A nanobody against an ASCH domain protein from Cyclobacteriaceae

The surface this nanobody covers on its target, an ASCH domain-containing protein from Cyclobacteriaceae, is a short helix near the N-terminus, the loop that follows it, and an acidic loop residue from later in the chain. All structures and binding effects here are computed rather than measured, and they may be mistaken.

Target sequence: MLLGFKKQFTGPILDGTKIFTIREKRKIEPKIGEKLHMYSGLRTKHTELISKEHTLTGIQTVNMLVSKSINRLKVVIYVDDSCLTETQLKMFIQSDGFENIEEFSDFWLEGIFYNKYGYRSIVKNNFVMYHWTGFRF

Starting binder: QVQLVESGGGLVQAGGSLRLSCTASGRTLGDVNMAWFRQAPGKEREFLATVKWIEGTTYYMDSVKGRFTISRDKGKNTVYLQMDSLKPEDTAVYYCTAVFFDLGVQRYWGQGTQVTVSS

Computed backbone of the complex, before any changes:
């Protein structure tokens, strides 16, 4: 399975802080035990290998809302239809290779403009976590 | 809790060398990954190298490969970054990290040590 990552995730993948990736669900899902080939700069002339050491160990469903205004940041994540607690959300964000909720939110809101009510938001349905450790939510 | 204390930063001439140290205190290090990052003014934090504590396996970014060497001394709970052939573009605050896996992923950061390479 070929996976492209932004350059910011090279460190977190290699130091072990990033232990899953969130992707849109495929029509044909990968098999457990399939090798993960991880690259930065995929589909560019500067493609760099990050790792080939990992295999797919599990798949969990993800639904999420990210909403940000001047005064408020709201992130709601469901994993396998269960809403993450505040503590689980912090673990999710770090385990996805982000330092904090602001960094996570800015990543997902990239290219999303403020509406006339002064906020930016996305809703992601039909998404999954591809795991390469034994950790589960 | 684990605390990480970096040392060995300072001012050095281009072409020179420095050895950074990072000592972990709290509990015995087991299944843990140690790493070095740096952040130059106005730039994003950059991963440099990592070592797996038990196995000793290392990885290096291309920008530092051949110039920097990560190592550990299990007896002293210390990870090192030997930096050779230093360039002005290596000027940054250098951070040590430790990543634990016992209750999900838990990453700890040191306070950082300044490295300044003059031309």
């Amino acid at each position: 399975m070929l996976l492209g990552f932004k350059k910011q995730f090279t460190g977190p993948i290699l130091d072990g802080t990033k232990i899953f990736t969130i992707r849109e669900k495929r029509k044909i899902e990968p098999k457990i035990g399939e090798k993960l080939h991880m690259y930065s700069g995929l589909r560019t002339k500067h493609t760099e290998l990050i790792s080939k050491e990992h295999t797919l160990t599990g798949i969990q469903t993800v639904n999420m809302l990210v909403s940000k205004s001047i005064n408020r940041l709201k992130v709601v994540i469901y994993v396998d239809d269960s809403c993450l607690t505040e503590t689980q959300l912090k673990m999710f964000i770090q385990s996805d290779g982000f330092e904090n909720i602001e960094e996570f939110s800015d990543f997902w809101l990239e290219g999303i403009f403020y509406n006339k009510y002064g906020y930016r938001s996305i809703v992601k349905n039909n998404f999954v976590m591809y795991h390469w450790t034994g950790f589960r939510f | 809790q684990v605390q990480l204390v970096e040392s060995g930063g300072g001012l050095v001439q281009a072409g020179g060398s420095l050895r950074l140290s990072c000592t972990a205190s709290g509990r015995t290090l087991g299944d843990v990954n140690m790493a070095w990052f740096r952040q130059a003014p106005g730039k994003e934090r950059e991963f440099l190298a990592t070592v797996k504590w038990i196995e000793g396996t290392t990885y290096y970014m291309d920008s530092v490969k051949g110039r920097f060497t990560i190592s550990r001394d299990k007896g002293k709970n210390t990870v090192y970054l030997q930096m050779d052939s230093l360039k002005p573009e290596d000027t940054a605050v250098y951070y040590c990290t430790a990543v634990f896996f016992d209750l999900g992923v838990q990453r700890y950061w040191g306070q950082g040590t300044q490295v300044t390479v003059s031309s």

Numbering runs sequentially along each chain, not by an antibody scheme. At the start, binder F47, Y59 and M61 lie against the target helix at T10, G11 and L14. Binder N33, V99 and R107 gather around target D15, while F101 and V105 cover the target loop at G16, T17 and I19. Binder R45, R107 and W109 reach target E99. Each mutant changes the binder and is compared with the working design, the best one so far.

If the binder undergoes T50->D in CDR2, its complex with the target is predicted to form far less readily. T50 only grazes target L14 and D15, and the mutant cannot be placed reliably. The likely trouble is a new carboxylate repelling that of D15.

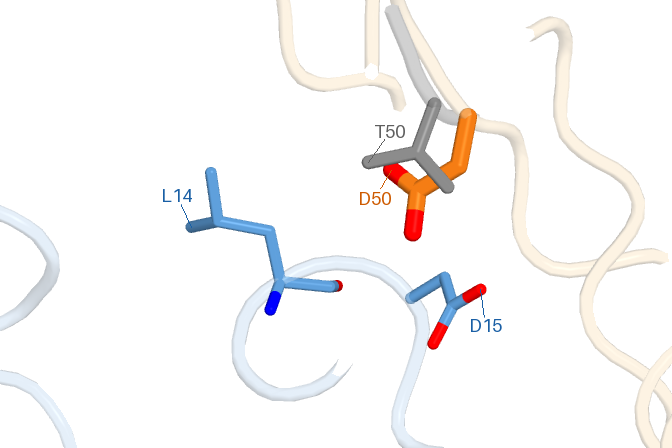
T50->D beside target L14 and D15, with the old side chain gray, the new one orange and target residues blue. These views use one predicted model apiece and draw its polar contacts as dashes; a bond that most other predictions lack is treated as absent in the text.

In the G104->S variant, modelled recognition of the target is poorer. This CDR3 glycine has only glancing contact with target M91 and F135, and the serine version has no dependable pose. Glycine may allow a backbone turn that other residues resist.

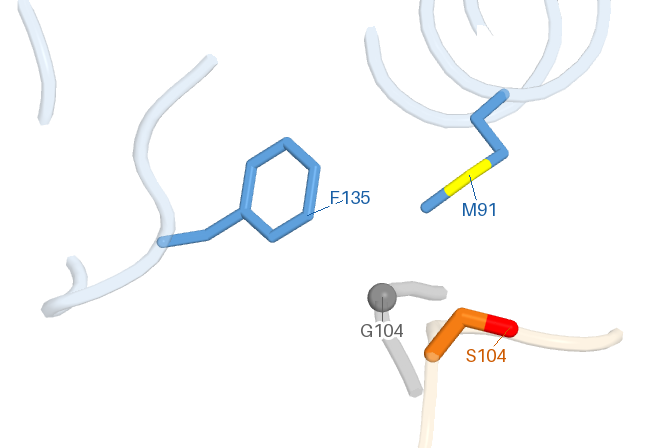
G104->S with target M91 and F135.

R107->H, in CDR3, brings a large loss of predicted affinity. The arginine forms salt bridges with target D15 and E99 and rests on T17. The mutant's position is uncertain, but histidine, shorter and mostly uncharged, is unlikely to keep those bridges.

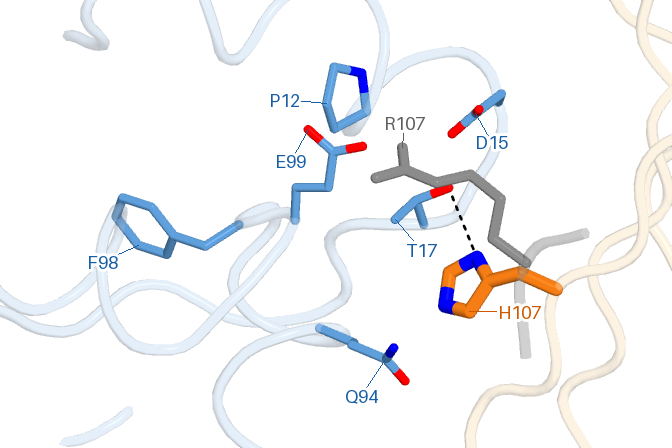
R107->H among target residues including D15, T17 and E99.

As for G104->N, the binder is expected to end up binding much worse. No trustworthy pose emerges. With so little contact to lose at target M91 and F135, crowding or loop strain is the more plausible cause.

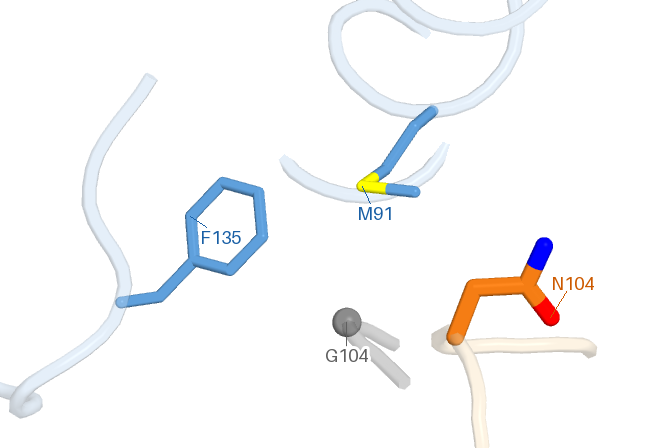
G104->N with target M91 and F135.

Taken together, V99->I and R107->K in CDR3 appear to favor binding in the model, and both enter the working design. I99 keeps the valine's contact with target D15 but gives up T17. K107 retains both salt bridges and the T17 contact, and its backbone adds a hydrogen bond to target Q94. Binder T50 also settles against D15. Neither change can be credited separately.

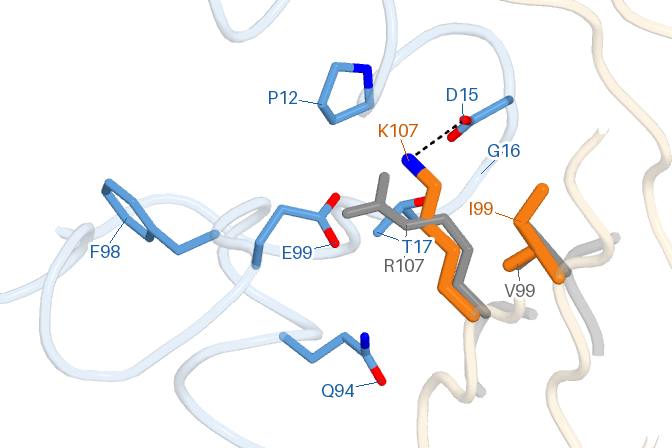
V99->I and R107->K near target D15, T17, Q94 and E99.

With V105->F, the complex is predicted to form much less readily. The CDR3 valine now nestles against target T17, I19 and S95. The mutant has no reliable pose, and a phenyl ring is probably too big for that space.

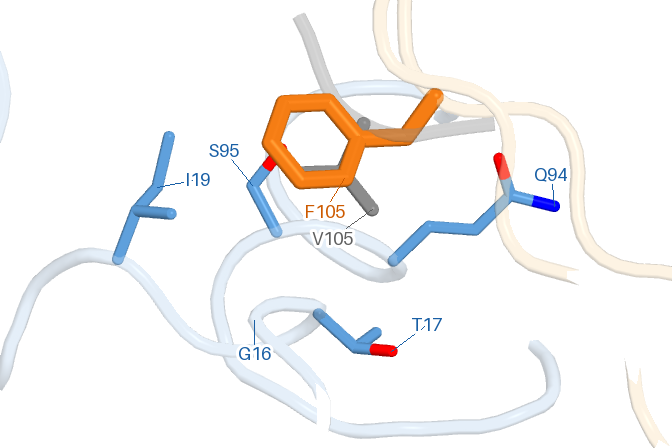
V105->F with target T17, I19 and S95.

When G104->S is made in the current working design, computed recognition is far poorer. The glycine just brushes target F135, and the serine version again has no settled pose. The changes at 99 and 107 do not seem to make room for it.

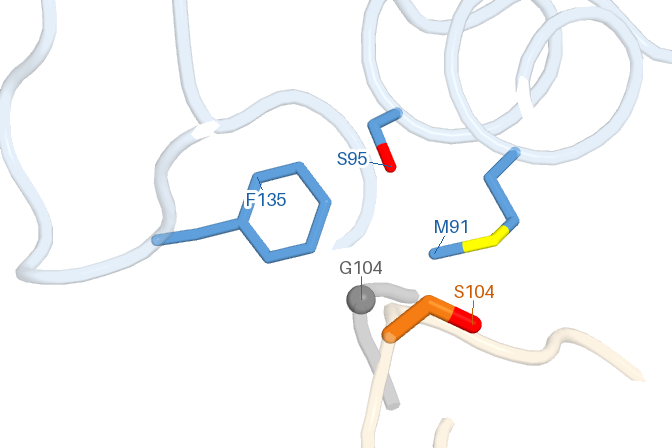
G104->S with target M91, S95 and F135.

N33->A, in CDR1, causes a steep drop in predicted affinity. The asparagine lies against target D15 and hydrogen-bonds to its backbone. The mutant cannot be positioned with confidence, which suggests that this bond, impossible for a methyl side chain, helps anchor the binder.

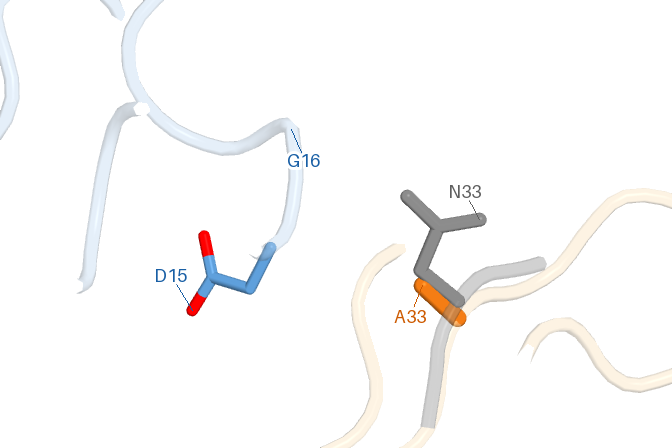
N33->A with target D15 and G16.

As for T50->A, the binder is expected to bind better, and the alanine is carried forward. A50 sits against target D15 as the threonine does. Around it, binder F47 gains contact with D15, K52 forms a salt bridge with target E53, and Y59 hydrogen-bonds to E53, while W109 lets go of target E99. A smaller, uncharged residue may let CDR2 seat more closely, which also fits the aspartate result.

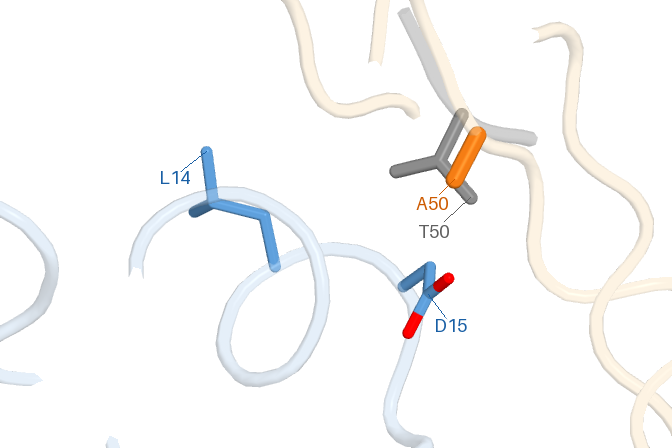
T50->A with target L14 and D15.

Made together, I99->V and V105->Y appear in the model to disfavor binding strongly. In the working design, I99 touches target D15, and V105 contacts T17, I19 and S95, with a backbone hydrogen bond to S95. The mutant yields no credible pose. Another ring at 105 is suspect, though the return to valine at 99 may contribute.

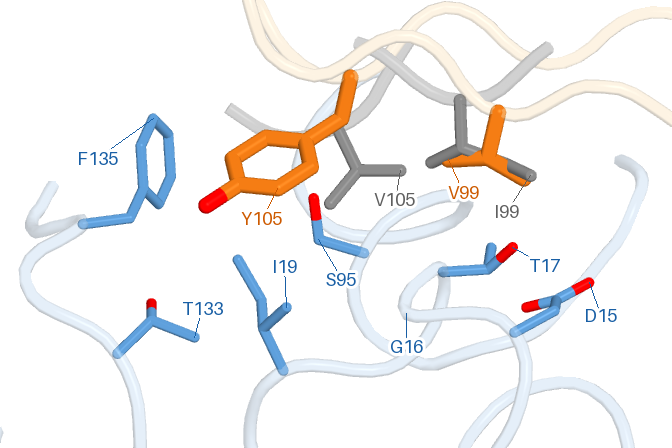
I99->V and V105->Y near target D15, T17, I19 and S95.

If the binder undergoes I99->K, the complex is expected to form far less readily. Pairing with target D15 might seem attractive, but no convincing pose results. The site probably needs the isoleucine's compact nonpolar shape, and binder K107 already supplies a positive charge nearby.

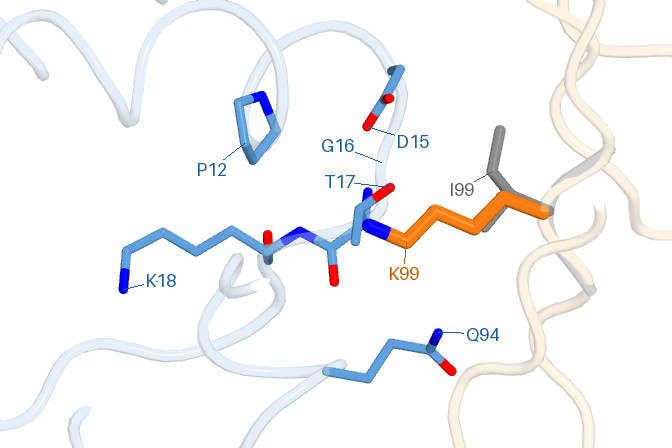
I99->K laid onto the earlier design's pose, near target D15, T17 and Q94.

In the V105->F variant, now built with A50, predicted recognition is far poorer. The pose is again unresolved. The ring presumably disturbs the valine's close fit against target T17, I19 and S95, and perhaps the backbone hydrogen bond too.

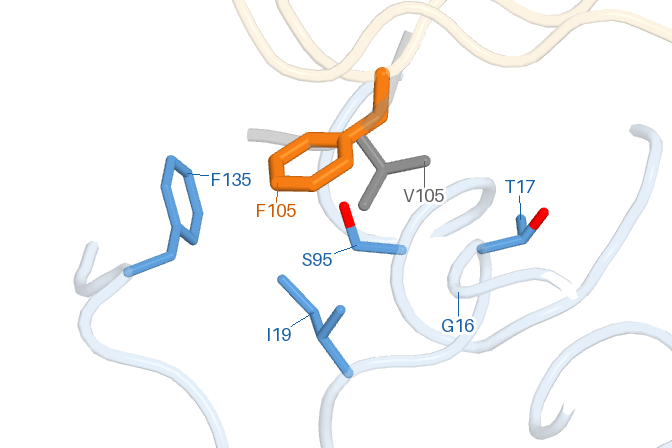
V105->F with target T17, I19, S95 and F135.

G104->I produces a large fall in computed affinity. The glycine skims target S95 and F135, and the mutant has no firm placement. A nonpolar side chain does no good here either, suggesting that the loop needs glycine's flexibility or its lack of bulk.

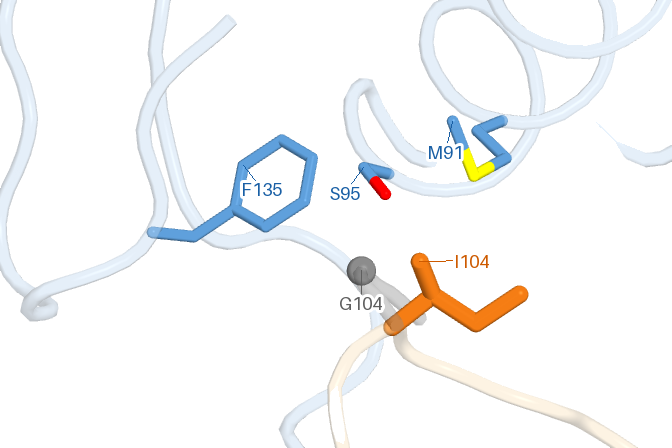
G104->I with target M91, S95 and F135.

As for K52->G, the binder is predicted to bind much worse. The change removes the CDR2 salt bridge to target E53 and leaves the pose in doubt. The lost charge pair is a likely cause, though glycine could also loosen the loop.

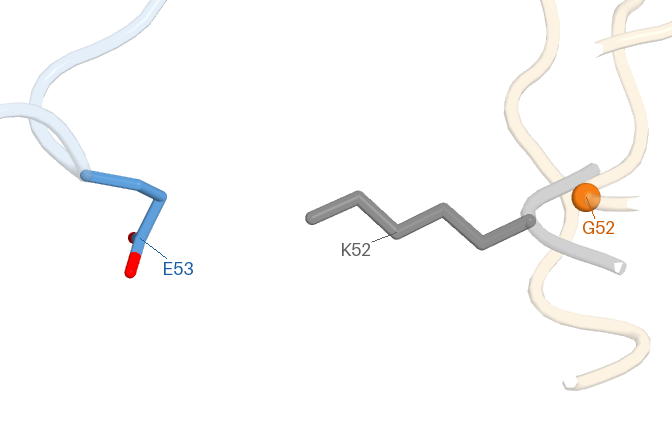
K52->G with target E53.

Taken as a pair, F101->Q and V105->F appear to weaken modelled binding greatly. They replace the ring lying on target G16 and the valine against T17, I19 and S95, and no reliable pose is found. Since V105->F is damaging alone, this says little about glutamine at 101.

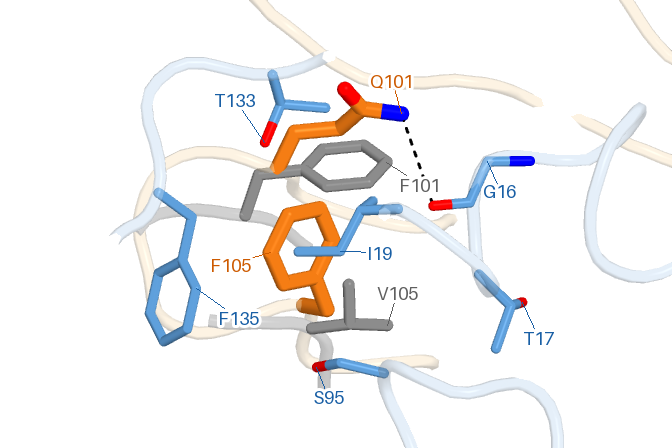
F101->Q and V105->F near target G16, T17, I19 and S95.

With Y59->W in CDR2, the complex is predicted to form much less readily. The tyrosine rests on target L14 and E53 and hydrogen-bonds to E53, whereas the tryptophan makes only a hydrogen bond to the L14 backbone. Binder F37 picks up target G11 and D15, but A50 loses D15 and the K52 salt bridge breaks. The larger ring seems to shift this whole face of the binder.

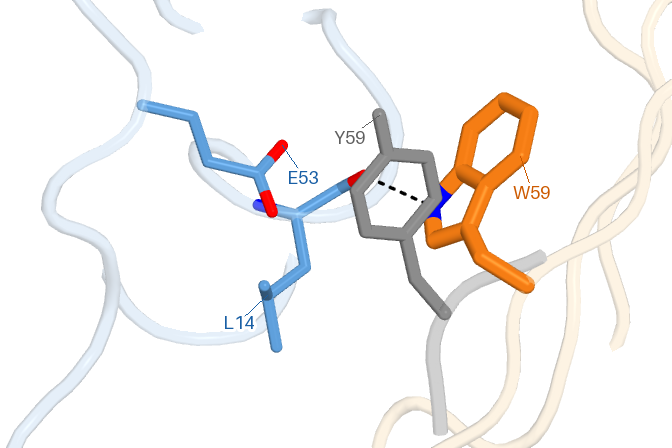
Y59->W with target L14 and E53.

In the variant with I99->S and F101->Y, computed recognition is far poorer. S99 only grazes target D15 and T17, where the isoleucine sits firmly on D15. Y101 keeps the contact with target G16, hydrogen-bonds to its backbone and reaches I19. Binder K107 regains target T17, and W109 regains target E99. A gap at 99 may outweigh these additions, but the two changes are not tested apart.

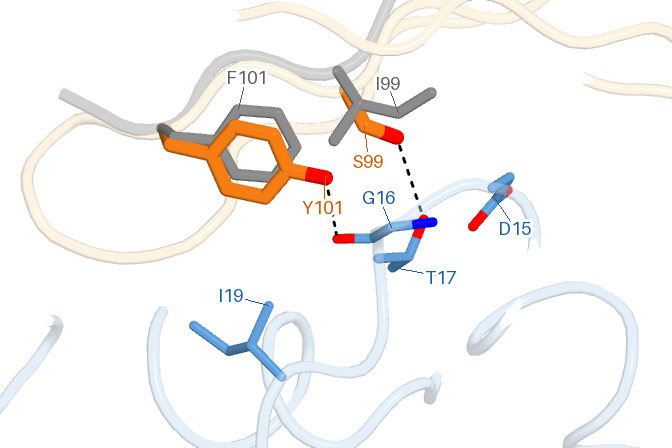
I99->S and F101->Y near target D15, G16, T17 and I19.

V105->T gives a gain in predicted affinity and joins the working design. Threonine keeps the valine's contacts with target T17 and I19 and its backbone hydrogen bond to S95. It adds hydrogen bonds to S95 and the T17 backbone, and binder L103 now rests on target M91. The site seems to suit a valine-sized residue with a hydroxyl to meet its polar groups.

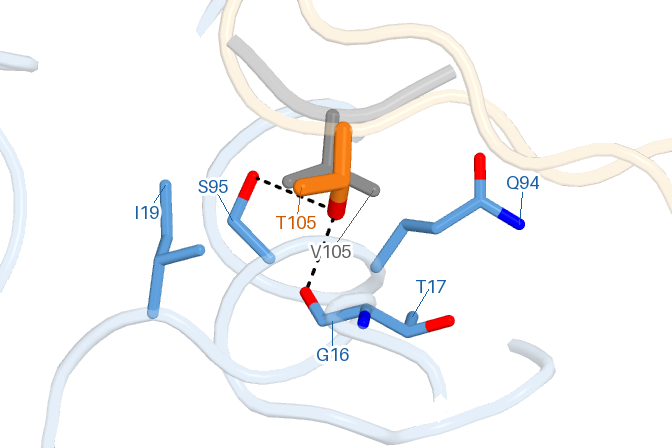
V105->T with target T17, I19 and S95.

The best design overall carries T50->A, V99->I, V105->T and R107->K. It is predicted to bind far better than the starting binder, and its modelled interface is confident.

Final binder: QVQLVESGGGLVQAGGSLRLSCTASGRTLGDVNMAWFRQAPGKEREFLAAVKWIEGTTYYMDSVKGRFTISRDKGKNTVYLQMDSLKPEDTAVYYCTAIFFDLGTQKYWGQGTQVTVSS

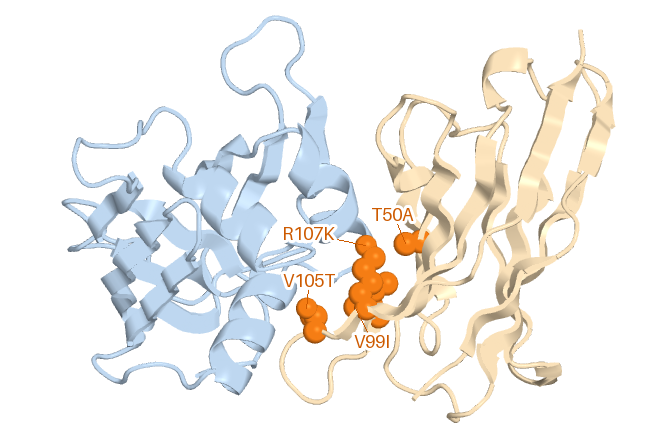
The whole final complex, with the target pale blue, the binder pale orange and the side chains that differ from the start as orange spheres.

The predictions favor a binder built around target D15. That means asparagine at 33 to bond to its backbone, a small uncharged residue at 50, a branched nonpolar one at 99, and a long positive side chain at 107. They also favor K52 and Y59 engaging target E53, glycine at 104, and threonine at 105 bridging target T17 and S95. Binder F47, M61, F101 and L103 supply nonpolar cover, though none is tested alone. Contact with target E99 appears dispensable, since the final design lacks it, and binder D62 sits near the like-charged target E48, an untested possible weakness.

The models argue against an acid at 50, lysine at 99, histidine at 107, tryptophan at 59, aromatic rings at 105, every replacement tried at 104, and stripping the side chain from 33 or 52. On this surface they favor modest changes that keep a close fit and satisfy the target's polar groups.